Researcher: The target is a SirA-like protein from Bacillales: MSIKKQDQVLVSGSLDVRGESCPYPELYTLDAIKQLESGQILEVIADCPQSFINVPESAEKHGHKVLNTVKNGSTSYFYIQVK

The starting binder is a nanobody: QVQLVESGGALVQPGGSLRLSCAASGFTSSIIATRWYRQAPGKEREWVAAIHRIDSATTYEDSVKGRFTISRDDARNTVYLQMNSLKPEDTAVYYCAARTFSFDASPYNEENYQHWGQGTQVTVSS

The two are predicted to dock like this:
Amino acid sequence: MSIKKQDQVLVSGSLDVRGESCPYPELYTLDAIKQLESGQILEVIADCPQSFINVPESAEKHGHKVLNTVKNGSTSYFYIQVK
Amino acid sequence: QVQLVESGGALVQPGGSLRLSCAASGFTSSIIATRWYRQAPGKEREWVAAIHRIDSATTYEDSVKGRFTISRDDARNTVYLQMNSLKPEDTAVYYCAARTFSFDASPYNEENYQHWGQGTQVTVSS
């Protein structure tokens, strides 16, 4: 489906794992991805410092595409397209 | 959406035991963790115990360690809190809460990620 995009990525699901300690942001990201279809986009919101590296790295290791990573203070936003 | 219903609260004597249940319905596969909280009269709600769906790892607040056990039954979509060696200070309304991911592209709303039951009363008294 063609989607008009201005300044935002259209997401199919959103996961808020702020307050979760390692390794749960990474693990729940992979789990949520399993519940989406190929090509769909997951937003992940996390505030564990290690998640800035671990979430996108783990998604790419499993073949998914990290479209964008945004950091705002201690909070990170990841946009991951499912393989 | 996810809906939670607590049950099992009762009046018990000190030293007694109870098992609370938190039955989940709706999109239960979206649940990442289930937690028990409690709120005693005149006090703030406090965290008690948690269980993570993905690996069943459990954690406990210090004052309940060794006395309370959180567990789950996937077939029934139910999380339990087994409370042993109950003390008067355990008297509270106990709430279960589920943290979930959302399939919704709507603007952020905490209610899409955190779901609460209505609570069940536990009273420990002679």

Where do they meet?

Modeller: The modelled site spans a target strand around Ser14 to Asp16, a loop carrying Arg18 and Glu20, and a helix bearing Tyr24, Tyr28, Asp31 and Gln35. Numbering is sequential along each chain, without an antibody scheme. Every structure and effect on binding here comes from computation, not measurement.

Researcher: What happens on changing binder phenylalanine 103 to isoleucine and tyrosine 113 to arginine?

Modeller: Both lie in CDR3, Phe103 against target Gln35 and Leu36, and Tyr113 along target Ser14 to Asp16, hydrogen-bonding to Ser14. Predicted affinity is about unchanged, so the start remains the reference, the design each variant builds on. Ile103 only grazes the target, but Arg113 forms a salt bridge with target Asp16, which may compensate.

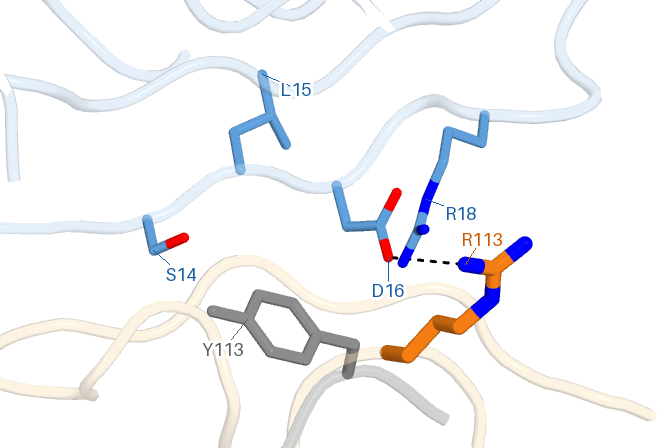
Tyrosine 113 to arginine, with the old side chain gray, the new one orange, and target Ser14, Leu15, Asp16 and Arg18 blue. The close-ups each come from a single predicted structure, whose polar contacts are dashed; the description keeps to bonds found in a majority of the models.

Researcher: And phenylalanine 103 to methionine alone?

Modeller: Replacing the ring beside target Gln35 and Leu36 scores level with the reference, which stays. Methionine still reaches Leu36, suggesting that a flexible nonpolar chain can stand in.

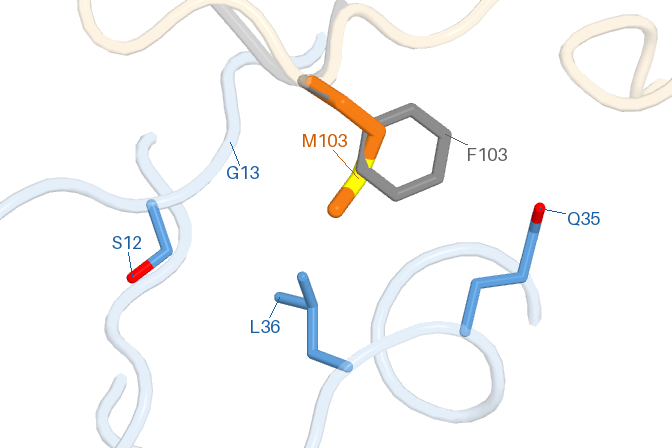
Phenylalanine 103 to methionine, with target Gln35 and Leu36.

Researcher: What about arginine 35 to glutamine in CDR1?

Modeller: The arginine forms a salt bridge with target Glu20. Predicted affinity increases, and this variant becomes the reference. The glutamine makes no lasting contact, but binder His52 switches its hydrogen bond from target Tyr28 to Glu20, while binder Arg53 and Ile54 gain backbone hydrogen bonds to Tyr28. Removing the arginine may let CDR2 settle against the helix.

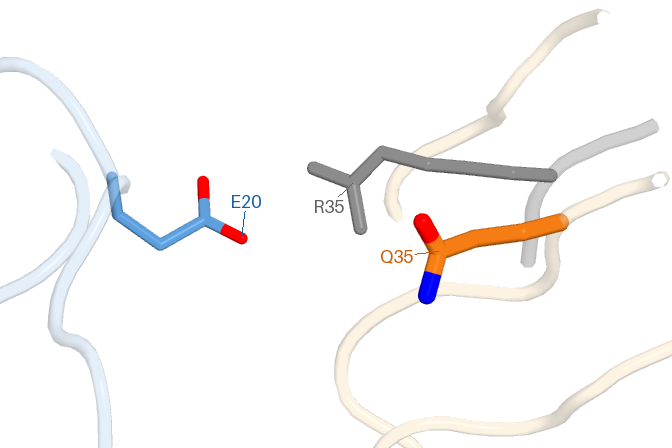
Arginine 35 to glutamine, with target Glu20.

Researcher: Phenylalanine 103 to methionine with tyrosine 108 to arginine?

Modeller: Phe103 rests on target Leu36, and Tyr108, also in CDR3, hydrogen-bonds to target Asp16 and Arg18. The pair scores far below the reference. No reliable binding arrangement emerges, so contacts cannot explain it.

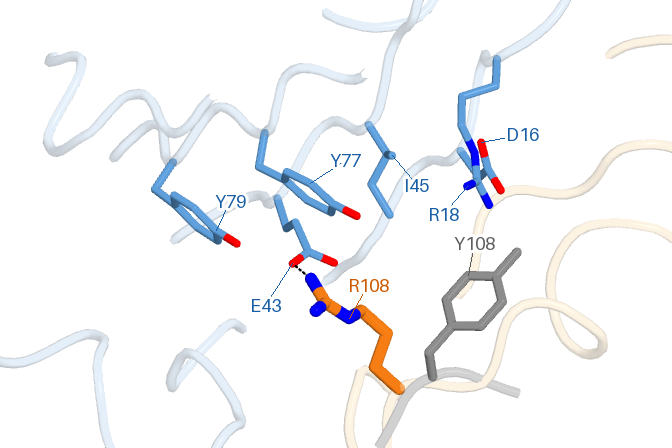
Tyrosine 108 to arginine, with target Asp16, Arg18, Glu43 and Ile45.

Researcher: Serine 102 to threonine with glutamine 114 to asparagine?

Modeller: In CDR3, Ser102 pairs backbone to backbone with target Ser14, while Gln114 has no stable partner. The combination is computed to be favorable, and both substitutions join the reference. Thr102 keeps the backbone bond and Asn114 remains unengaged, so the contacts leave the gain unexplained.

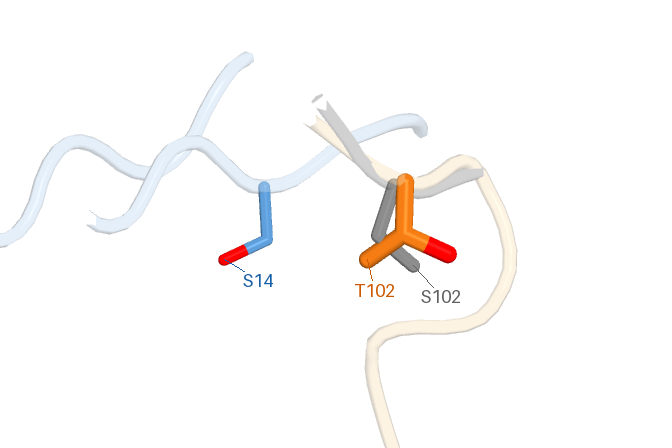
Serine 102 to threonine, with target Ser14.

Researcher: How about arginine 53 to serine with tyrosine 113 to leucine?

Modeller: Arg53 makes a salt bridge with target Asp31 and a backbone hydrogen bond to Tyr28. Tyr113 contacts target Ser14 and Asp16. Predicted affinity falls sharply, and the binder's placement is uncertain. Losing either the charge or the hydroxyl-bearing ring could contribute.

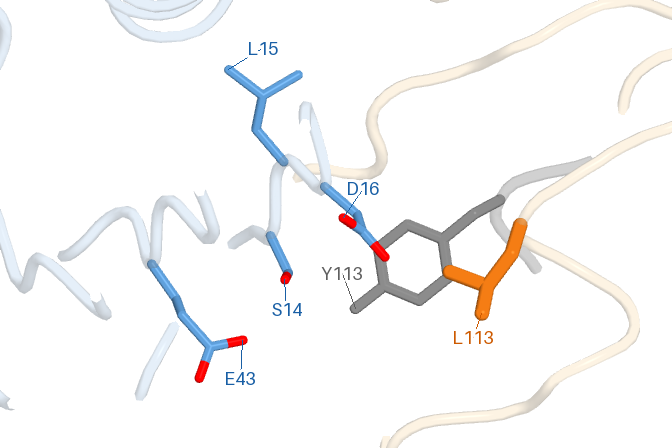
Tyrosine 113 to leucine, overlaid on the earlier design's pose, with target Ser14, Leu15, Asp16 and Glu43.

Researcher: What does tyrosine 108 to arginine do alone?

Modeller: It replaces the hydrogen-bond partner of target Asp16 and Arg18, and is computed to be strongly unfavorable. Arg108 loses both bonds and merely brushes target Gln6 and Glu43. A positive charge may be repelled by Arg18, and this substitution could account for the earlier paired loss.

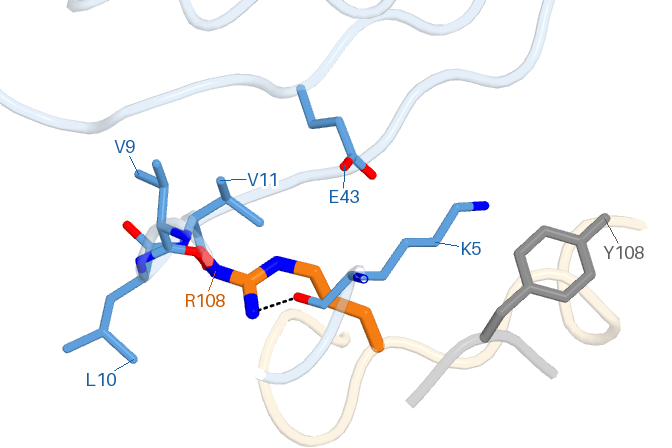
Tyrosine 108 to arginine, with the old binder overlaid on the new pose beside target Lys5, Val9, Leu10, Val11 and Glu43.

Researcher: Isoleucine 32 to phenylalanine with phenylalanine 103 to threonine?

Modeller: Ile32 in CDR1 sits against target Leu15 and Tyr28, with a backbone hydrogen bond to the latter, and Phe103 meets target Leu36. Predicted affinity decreases greatly. Phe32 adds contact with target Val17, but Thr103 leaves Leu36, and CDR2 loses hydrogen bonds to target Glu20 and Tyr28. The larger ring may displace CDR2, though either substitution could be responsible.

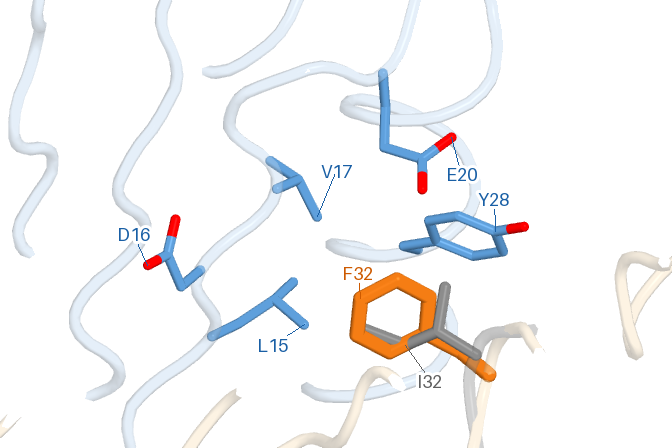
Isoleucine 32 to phenylalanine, with target Leu15, Val17, Glu20 and Tyr28.

Researcher: And isoleucine 32 to phenylalanine with aspartate 55 to glycine?

Modeller: Ile32 touches target Leu15 and Tyr28, while Asp55 in CDR2 lies against target Tyr24 and hydrogen-bonds to it. This variant scores far below the reference, without a dependable pose. Phe32 is common to both losses, but is never isolated.

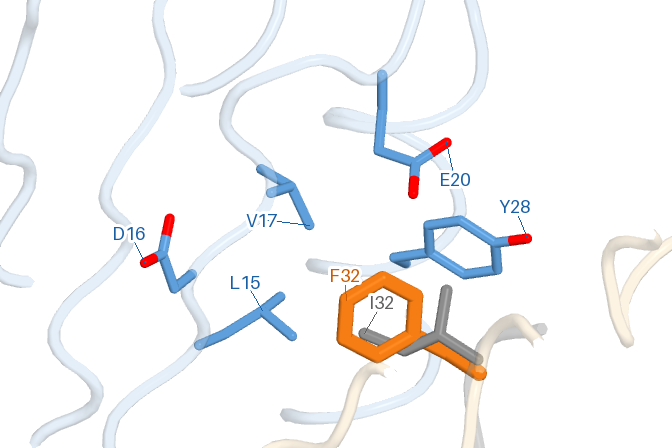
Isoleucine 32 to phenylalanine, with target Leu15, Asp16, Val17 and Tyr28.

Researcher: How does phenylalanine 103 to methionine fare in the current reference?

Modeller: Here the ring leans on target Leu36. Predicted affinity holds about steady, and the reference keeps phenylalanine. Methionine preserves that contact, probably explaining the tie.

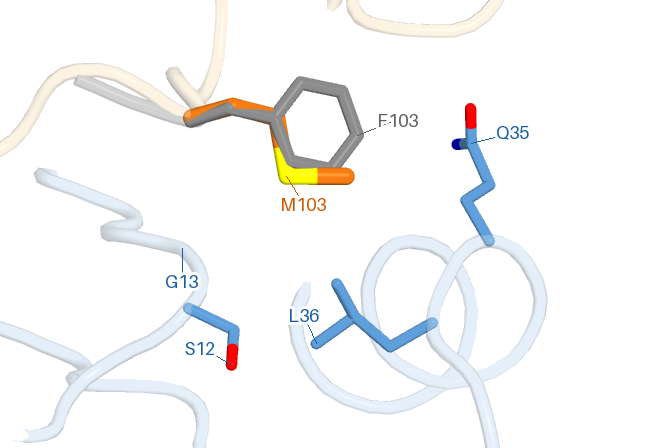
Phenylalanine 103 to methionine, with target Ser12, Gly13, Gln35 and Leu36.

Researcher: Isoleucine 54 to leucine with aspartate 55 to tryptophan?

Modeller: Ile54 nestles among target Tyr24, Leu27, Tyr28 and Asp31, and Asp55 bonds to Tyr24. The pair is computed to be highly unfavorable, and no clear pose emerges. This snug helical patch may not accommodate altered branching, a bulky indole, or both.

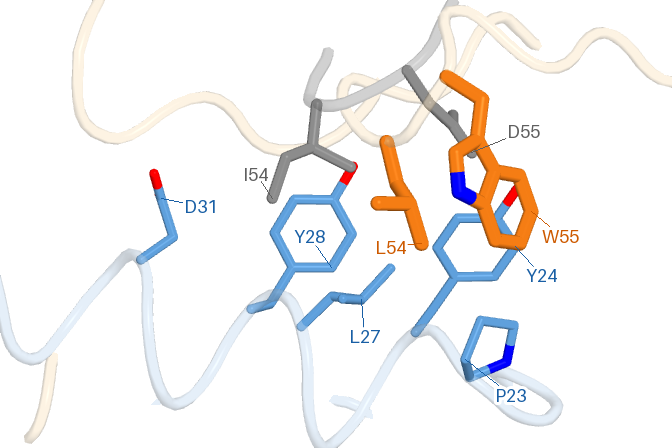
Isoleucine 54 to leucine and aspartate 55 to tryptophan, overlaid on the earlier design's pose, with target Tyr24, Leu27, Tyr28 and Asp31.

Researcher: Phenylalanine 27 to glutamine?

Modeller: This CDR1 residue only skims target Gln35. Predicted affinity falls steeply, and the binder cannot be placed reliably. So slight a contact does not explain that; perhaps the ring supports the fold of CDR1.

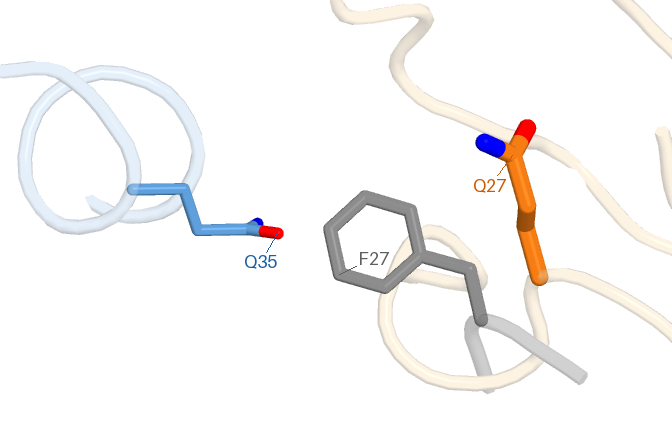
Phenylalanine 27 to glutamine, with target Gln35.

Researcher: Alanine 33 to threonine with phenylalanine 103 to methionine?

Modeller: Ala33 in CDR1 has no persistent contact, and Phe103 touches target Leu36. Predicted affinity rises, and both substitutions enter the reference. Met103 retains Leu36, while Thr33 just reaches target Glu20. Since methionine alone is neutral in the same background, threonine likely supplies the gain, though its faint contact hardly shows how.

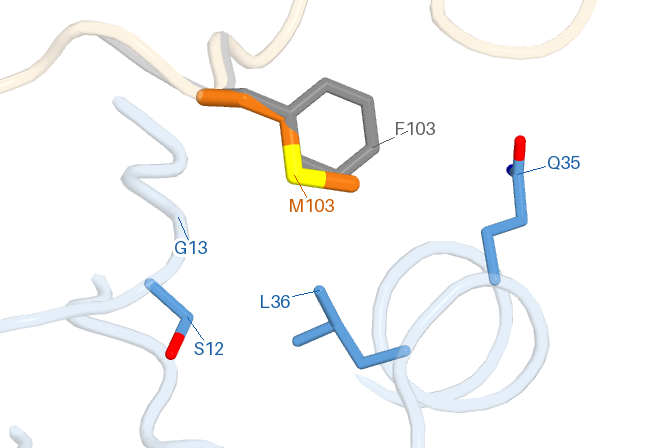
Phenylalanine 103 to methionine, with target Gly13, Gln35 and Leu36.

Researcher: What about histidine 52 to phenylalanine?

Modeller: His52 in CDR2 now hydrogen-bonds to target Glu20 and Tyr28 and rests against Tyr24. The variant scores far below the reference. Phenylalanine touches Glu20 and Tyr28 without hydrogen bonding, and binder Ile54 loses contact with Tyr24. Histidine's ring nitrogens appear to matter in this polar spot.

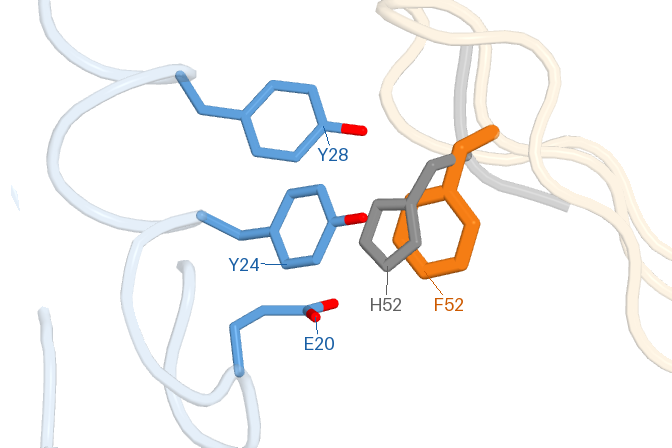
Histidine 52 to phenylalanine, with target Glu20, Tyr24 and Tyr28.

Researcher: Methionine 103 to aspartate?

Modeller: Met103 lies against target Leu36. Predicted affinity decreases sharply. Asp103 leaves Leu36 and only grazes target Ser12 and Gly13, although binder Phe101 and Thr102 gain some packing. A short, charged side chain probably suits this nonpolar patch poorly.

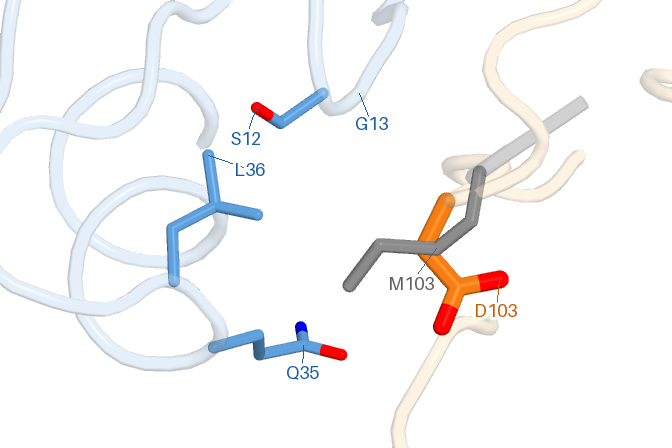
Methionine 103 to aspartate, with target Ser12, Gly13, Gln35 and Leu36.

Researcher: Arginine 99 to lysine with alanine 105 to isoleucine?

Modeller: In CDR3, Arg99 forms salt bridges with target Asp16 and Glu20, bonds to the backbone of Asp16 and Arg18, and touches Val17. Ala105 meets target Ser14. The pair scores below the reference. Lys99 keeps only Arg18 and Glu20, while Ile105 spreads over target Gln8 and Val11 to Ser14. The extra packing may not repay losing arginine's branched hydrogen-bonding group, but the effects are not separated.

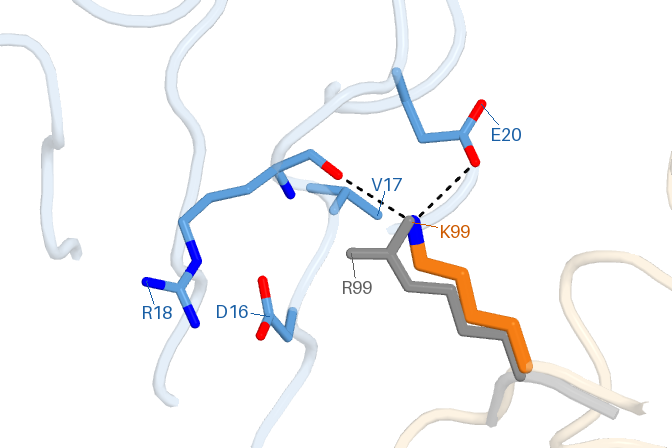
Arginine 99 to lysine, with target Asp16, Val17, Arg18 and Glu20.

Researcher: And tyrosine 113 to leucine alone?

Modeller: Tyr113 covers target Ser14 and Asp16, hydrogen-bonding to Ser14. The substitution is computed to be strongly unfavorable. Leu113 has no lasting contact, and other CDR3 contacts shift. Leucine probably lacks the reach and polar tip that tyrosine and arginine share.

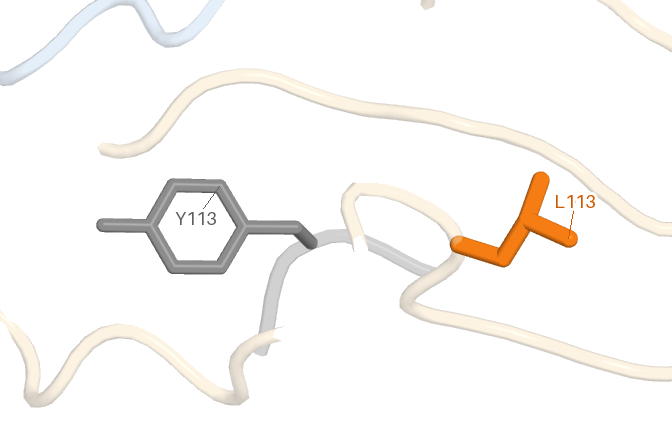
Tyrosine 113 to leucine, with the old binder overlaid on the new pose and no target residue near enough to draw.

Researcher: Alanine 57 to valine with methionine 103 to asparagine?

Modeller: Ala57 in CDR2 brushes target Tyr24, and Met103 contacts target Leu36. Predicted affinity falls. Val57 remains peripheral, while Asn103 trades Leu36 for faint contacts with target Met1, Ser12 and Gly13. Polarity at 103 is a plausible cause, though valine may contribute.

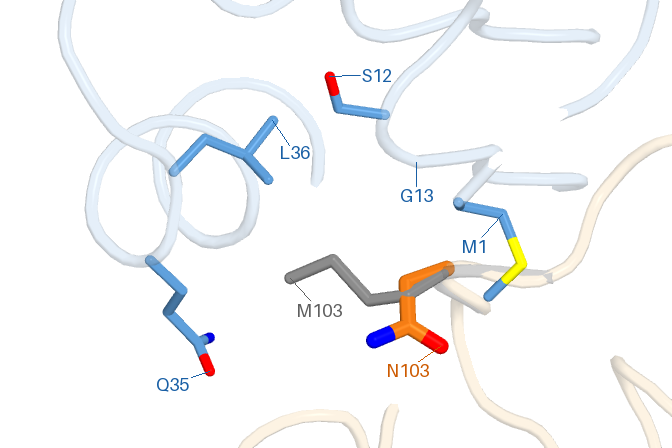
Methionine 103 to asparagine, with target Met1, Ser12, Gly13 and Leu36.

Researcher: Which design comes out best?

Modeller: The one combining arginine 35 to glutamine, serine 102 to threonine, glutamine 114 to asparagine, alanine 33 to threonine and phenylalanine 103 to methionine. It scores far above the start, with a confidently predicted interface: QVQLVESGGALVQPGGSLRLSCAASGFTSSIITTQWYRQAPGKEREWVAAIHRIDSATTYEDSVKGRFTISRDDARNTVYLQMNSLKPEDTAVYYCAARTFTMDASPYNEENYNHWGQGTQVTVSS

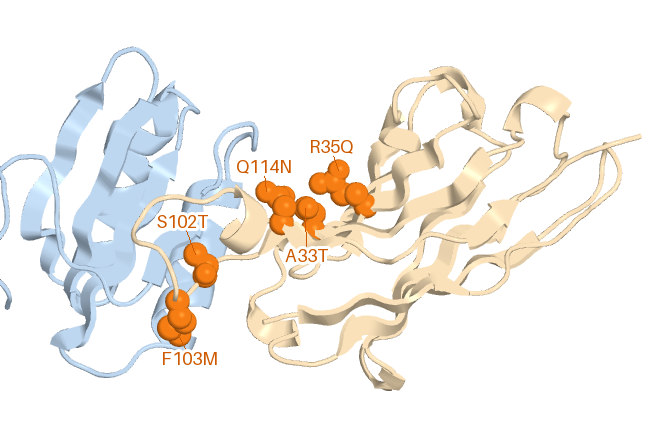
The final complex, with the target pale blue, the binder pale orange, and side chains that differ from the start as orange spheres.

Researcher: What does this target want from a binder?

Modeller: Along the target's strand and loop, the predictions favor backbone pairing from binder position 102, arginine at 99 for the acidic Asp16 and Glu20, tyrosine at 108, and a long, polar-tipped residue at 113. Along the helix, they favor keeping binder His52 and Asp55 for hydrogen bonds, Arg53 for its salt bridge, and Ile32, Ile54 and Phe101 for packing, though of these only His52 is varied alone. Position 103 does best nonpolar, near target Leu36. They also favor binder Phe27, Thr33 and Gln35 despite little direct contact.

The predictions argue against arginine at 35 or 108, phenylalanine at 52, leucine at 113, glutamine at 27, short polar residues at 103 and, less certainly, added bulk at 32 or 55.